# Tuning a minibinder against a Vibrio DUF2799 protein

The target is a DUF2799 domain-containing protein from Vibrio.

Target sequence: MNFRNWLSGIVISLLLLGCSASEQSLATQGDWYQIGYRDGIAGHQQRSYRVLHQLGAVQMADYDEGYDDGVTQYCNPDFAYQIGLSGQFYDGVCAGTPAGNQFRMEWQRGWEQYTNH

Starting binder: SQQAMQEMQKMMQKMMMNVYKKMKKMEKKGKGLTKKEAKKFASPFQVIQEFFAEQFQKMQQQQQQ

Predicted structure:
Amino acid sequence: MNFRNWLSGIVISLLLLGCSASEQSLATQGDWYQIGYRDGIAGHQQRSYRVLHQLGAVQMADYDEGYDDGVTQYCNPDFAYQIGLSGQFYDGVCAGTPAGNQFRMEWQRGWEQYTNH
Amino acid sequence: SQQAMQEMQKMMQKMMMNVYKKMKKMEKKGKGLTKKEAKKFASPFQVIQEFFAEQFQKMQQQQQQ
Repeated sequence: MNFRNWLSGIVISLLLLGCSASEQSLATQGDWYQIGYRDGIAGHQQRSYRVLHQLGAVQMADYDEGYDDGVTQYCNPDFAYQIGLSGQFYDGVCAGTPAGNQFRMEWQRGWEQYTNH
Repeated sequence: SQQAMQEMQKMMQKMMMNVYKKMKKMEKKGKGLTKKEAKKFASPFQVIQEFFAEQFQKMQQQQQQ
């Protein structure tokens, strides 16, 4: 059956994604943009030079650009309810963006649903 | 739940589309992508895919409990 075989292909492809580069490997390659993007898209706090340089010769401009791009993706208010409902804590990283208040309110609505169950 | 998985899929698709739109806007400036620009757009596609694969795996594990 093509549908069942197609689903098997998706599962295998997802397993192959587990071969993603480690953060130390990215730092060794000098890919600080990706390190920043990973932090931003996950909604983590932006890391300082002091923390990042422990991984290697940090390129802060690349990290900050990656973080800004990643956090911009995260800070879409349409995502906030589901993030809260899934039990992911909100670290306040969208404060100061135009949609930051809407994001926080929607996240809180989802989080309240998560914690009340 | 099935609804939560559908919402996560929509989130992923929107993020992928945003990267694609940004890449097309850069191409419209008429010169193609430099090596730095090409890396900058290829990296987000991989990161988004990895992030959501991890979220889907967590959701499947919760359903098995």

All structures and effects on binding here are computed rather than measured, so they may be mistaken.

## Helix 2, facing target I41, A42 and S86

The first variant is E37Q+F51Y, and predicted binding is stronger. Binder position 37 has no lasting target contact with either side chain. Binder F51 rests against target A42; tyrosine keeps that contact, adds target I41 and hydrogen bonds to target Q88. A ring tipped with a hydroxyl suits a nonpolar patch with an amide at its edge, though neither mutation is tried alone, so the credit can't be assigned. Both go into the current lead.

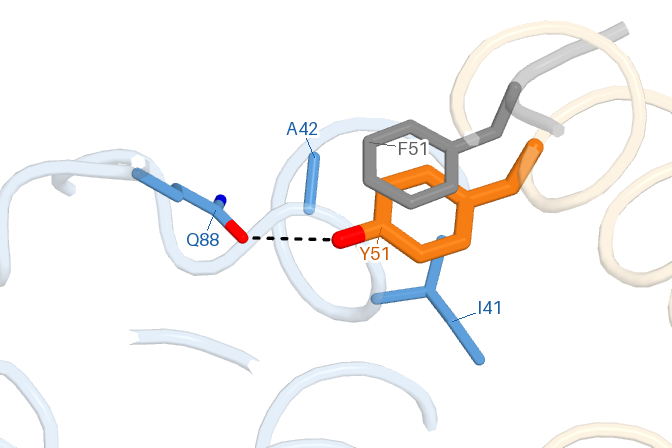
F51Y beside target I41, A42 and Q88, with the old side chain in gray, the new one in orange and target residues in blue. In every panel, a dashed line is a polar contact in that particular model; some don't hold up in repeat predictions, and the text doesn't count them.

With I48M, the modelled interaction gets much weaker. Binder I48 only grazes target Y37, I41 and Q73, yet the methionine variant can't be placed reliably on the target. Perhaps compact, branched isoleucine fits where a longer chain does not. The current lead keeps I48.

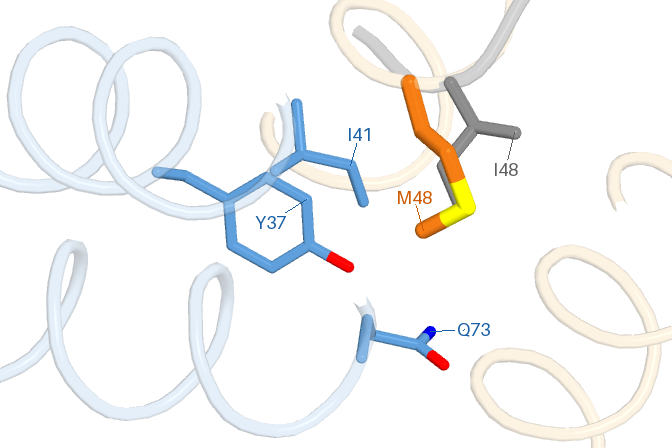
I48M near target Y37, I41 and Q73, with the variant overlaid on the earlier pose.

M59R, further along helix 2, is predicted to be harmful. Binder M59 has no regular partner on the target, whereas arginine reaches target S86. That added contact doesn't explain the loss, and methionine stays.

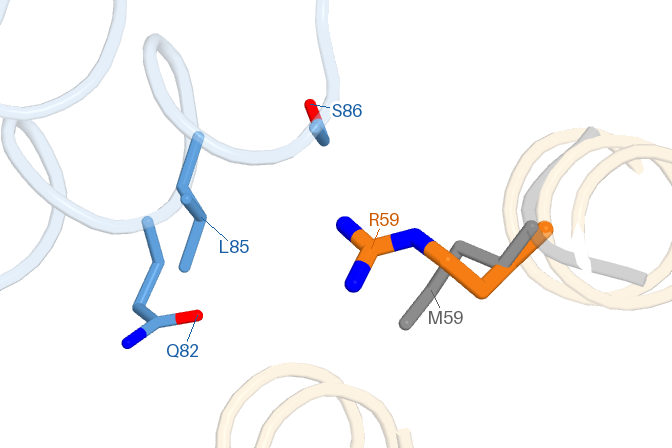
M59R near target Q82, L85 and S86, with the old binder overlaid on the new pose.

## Helix 2, facing target Y33 to R38

K40R leaves predicted binding about the same. Binder K40 lies against target Y33 and forms a salt bridge with target E65. Arginine does both and also pairs with target D62. Either positive side chain seems to satisfy this acidic patch, and the current lead retains lysine.

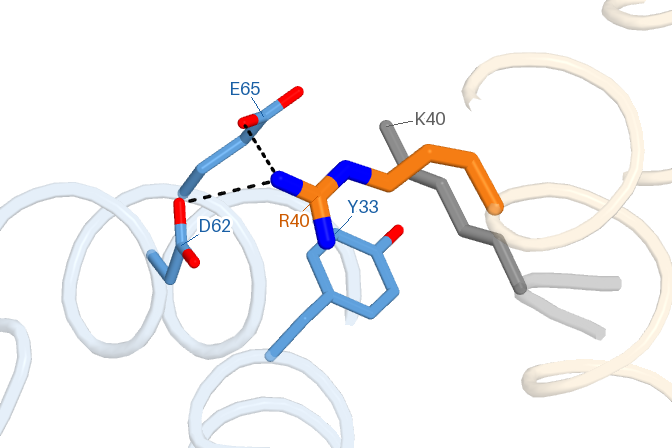
K40R with target Y33, D62 and E65.

Predicted binding is weaker with V47G. Binder V47 nestles against target Q34, Y37 and R38, which glycine only skims. Nearby, binder S43 picks up target Y33 and a hydrogen bond to target D31, and binder Q46 hydrogen bonds to target Q34, while binder K22 loses its salt bridge to target D69. Removing the side chain plausibly costs both packing and helix stability, since glycine makes a backbone more flexible. The mutation is dropped.

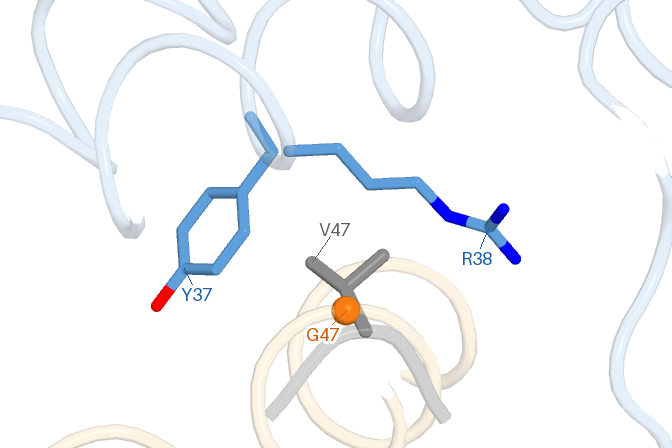
V47G beside target Y37 and R38, with the old binder overlaid on the new pose.

## Target F79 and I83, and positions along both binder helices

M11Y+K58F is predicted to be very harmful. Binder M11, on helix 1, sits against target F79, Q82 and I83, while binder K58 has no consistent contact. The variant yields no trustworthy bound arrangement and is discarded. A rigid ring may fit poorly where flexible methionine does well, but K58F could also contribute.

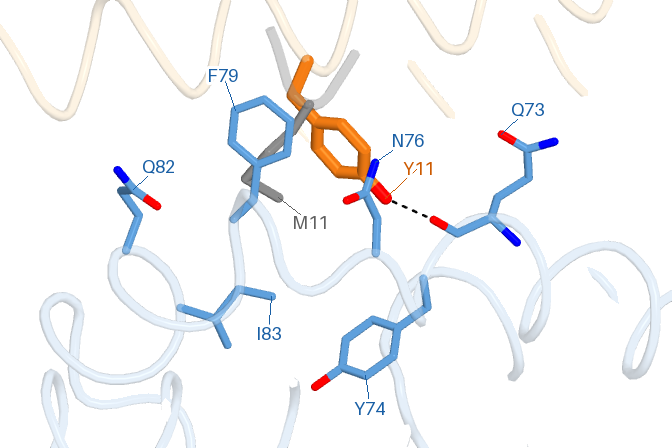
M11Y among target Q73, Y74, N76, F79, Q82 and I83.

M11I+E50W makes the modelled interaction far weaker. It puts a branched side chain at the position facing target F79, Q82 and I83, and removes the charge that binder E50 uses to pair with target R38. The resulting complex is too uncertain to read, and either mutation could be responsible. Neither is kept.

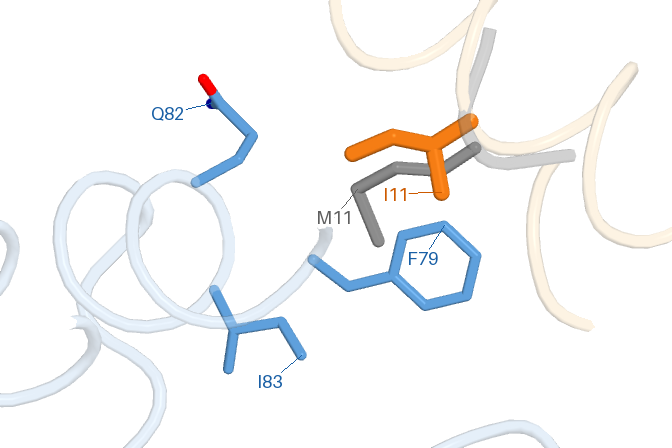
M11I near target F79, Q82 and I83, with the variant overlaid on the earlier pose.

M26A, on helix 1, is predicted to be helpful. Neither side chain makes a persistent target contact, so the interface offers no explanation. An effect on the binder's own fold is possible, as alanine favors helices. M26A joins E37Q+F51Y in the current lead.

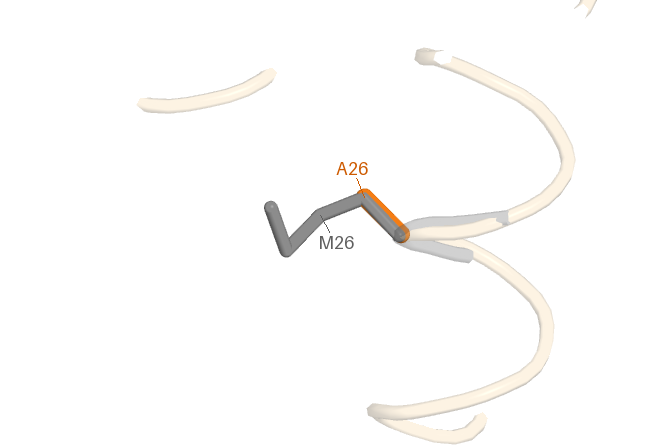
M26A with the old binder overlaid on the new pose and no target residue close enough to draw.

V47A is predicted to be harmless, with no real gain. Alanine holds on to target Q34 and Y37 but lets go of target R38. Binder S43 and Q46 gain the same contacts as with glycine, while binder M15, S43 and E50 lose their links to target I41, Q34 and R38, respectively.

Since both the glycine and alanine variants have those gains, the likelier difference is alanine's methyl group, which preserves some packing and supports the helix. The salt bridge from binder E50 also looks dispensable, at least in this setting. The current lead stays with V47.

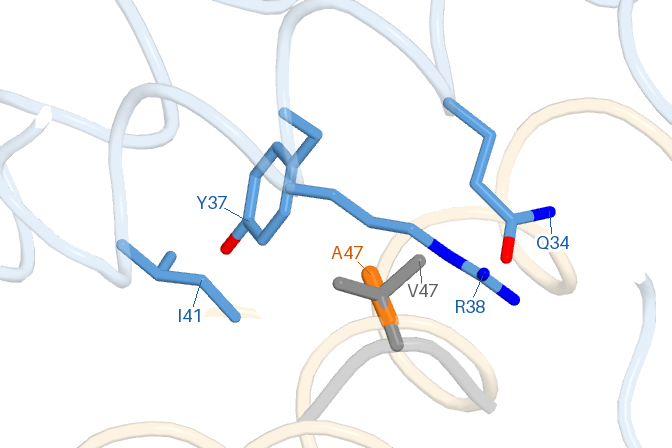
V47A with target Q34, Y37, R38 and I41.

For M11F, predicted binding is much weaker. Phenylalanine still meets target F79 and Q82, but trades target I83 for D78, and the binder shifts. This suggests that the ring can't settle into methionine's space, so hydrophobicity alone isn't enough. M11 remains.

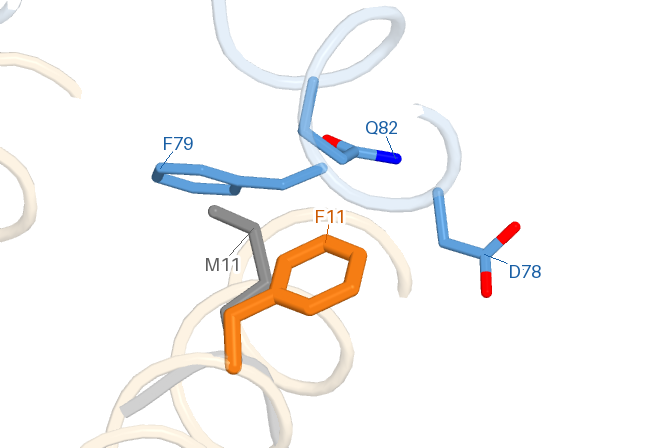
M11F beside target D78, F79 and Q82, with the old binder overlaid on the new pose.

N18Y is predicted to be strongly harmful. Binder N18, on helix 1, hydrogen bonds to target Q73, and with tyrosine no dependable binding geometry emerges. Tyrosine can form hydrogen bonds too, but its hydroxyl sits much further from the backbone, and its ring probably crowds a site suited to a short amide. Asparagine is retained.

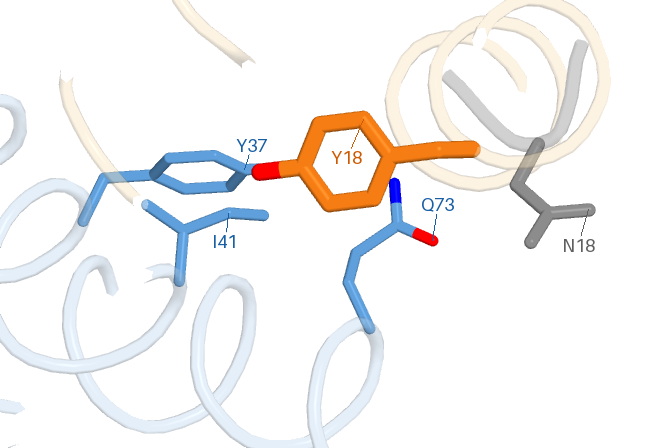
N18Y near target Y37, I41 and Q73, with the variant overlaid on the earlier pose.

The modelled interaction gets much weaker with M11L. Leucine touches target F79 and I83 but loses Q82, and the binder moves. Binder E7 gains a hydrogen bond to target Q82 and contact with target L85, while binder M8 slides from target Q82 to S86. Binder K22 loses its salt bridge to target D69, and binder S43 its hydrogen bond to target Q34.

Even this conservative swap is set aside. Together with M11F, it suggests that the site depends on methionine's slender, unbranched shape.

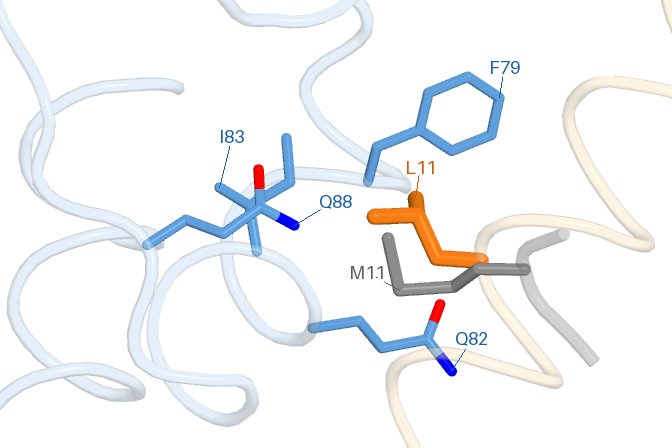
M11L with target F79, Q82, I83 and Q88.

## Target Y37 and the edges of the interface

With P44A, the modelled interaction gets stronger. Binder P44 leans on target Y33 and Y37. Alanine keeps only Y37, and neighboring binder S43 takes up Y33. Binder M8 loses target Q82, and binder K22 its salt bridge to target D69. These contacts don't readily explain a gain, but replacing proline restores a backbone NH and may let helix 2 sit more comfortably. P44A enters the current lead.

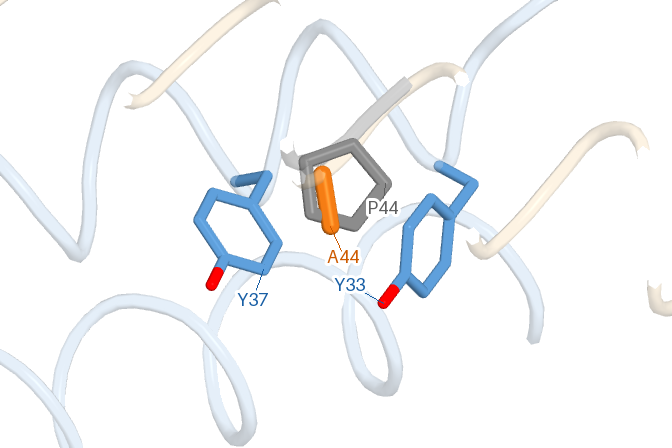
P44A beside target Y33 and Y37.

Q62R makes little difference to predicted binding. Binder Q62, near the end of helix 2, has no stable target contact, while arginine reaches target Y114. Arginine often pairs well with aromatic rings, but this peripheral contact seems to add little, and it isn't adopted.

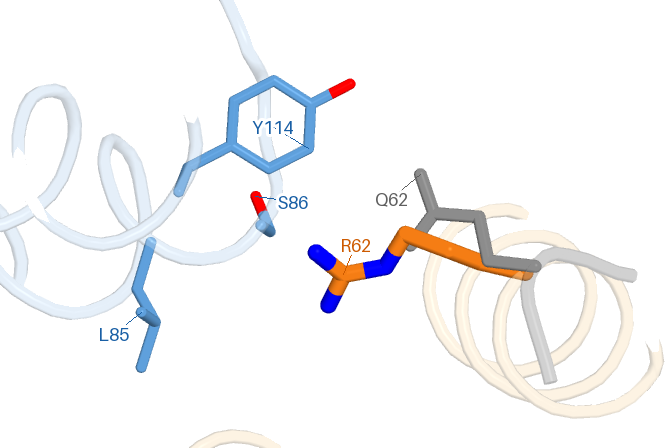
Q62R with target L85, S86 and Y114.

G32K, in the binder's loop, is predicted to be harmless but no help. Neither residue engages the target in a sustained way, although binder M8 regains target Q82. The current lead keeps glycine.

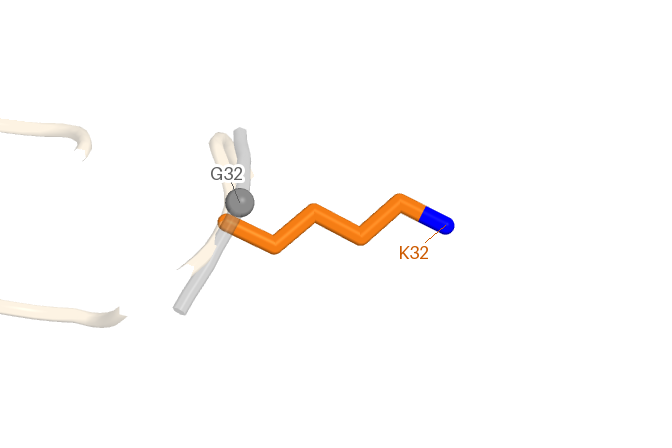
G32K, with no target residue close enough to draw.

Q46H leaves the modelled interaction essentially unchanged. Glutamine and histidine both just brush target Q34, which fits a position with little at stake between these polar residues. The mutation is not carried forward.

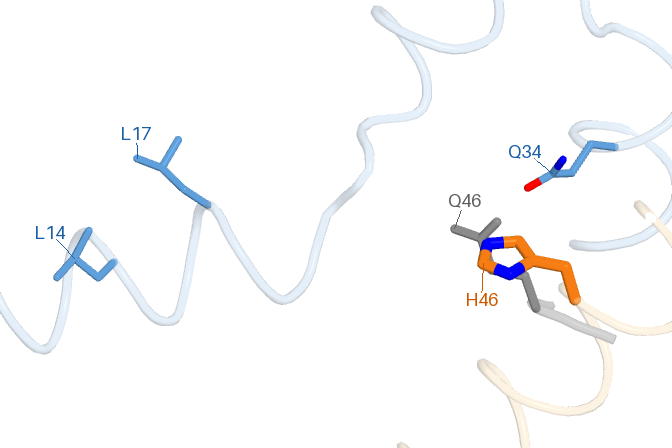
Q46H near target L14, L17 and Q34.

## The whole interface

The best design overall is E37Q+F51Y+M26A+P44A, with much stronger predicted binding than the starting binder and a confidently modelled interface.

Final binder: SQQAMQEMQKMMQKMMMNVYKKMKKAEKKGKGLTKKQAKKFASAFQVIQEYFAEQFQKMQQQQQQ

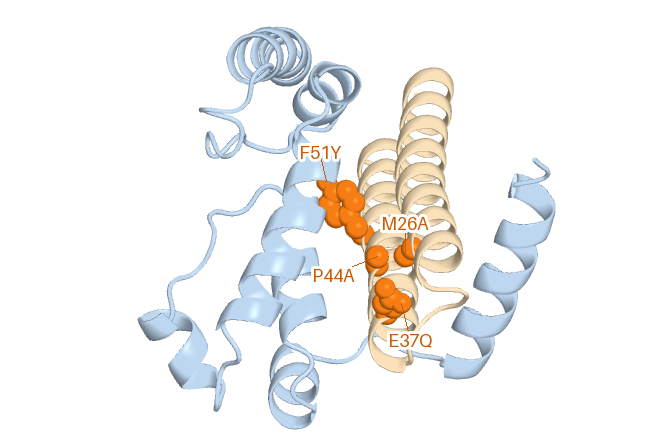
The final complex, with the target in pale blue, the binder in pale orange and side chains that differ from the start as orange spheres.

On binder helix 1, the predictions favor methionine at 11 against target F79, Q82 and I83, and a short hydrogen-bonding asparagine at 18 for target Q73. Binder M15 lies between them against target I41, Q73 and F79, but is never varied. Alanine is preferred to methionine at binder position 26, away from the target.

On binder helix 2, they favor isoleucine at 48 by target I41, valine or alanine at 47, and alanine over proline at 44, the latter two positions facing target Y37. Lysine and arginine serve equally at binder position 40, near target E65. Binder Y51, favored in combination with Q37, joins nonpolar packing to a hydrogen bond with target Q88.

In the binder, the predictions argue against phenylalanine or leucine at 11, tyrosine at 18, methionine at 48, glycine at 47 and arginine at 59. Preserving side-chain shape at the central positions appears to matter more than adding arginine contacts at the edges.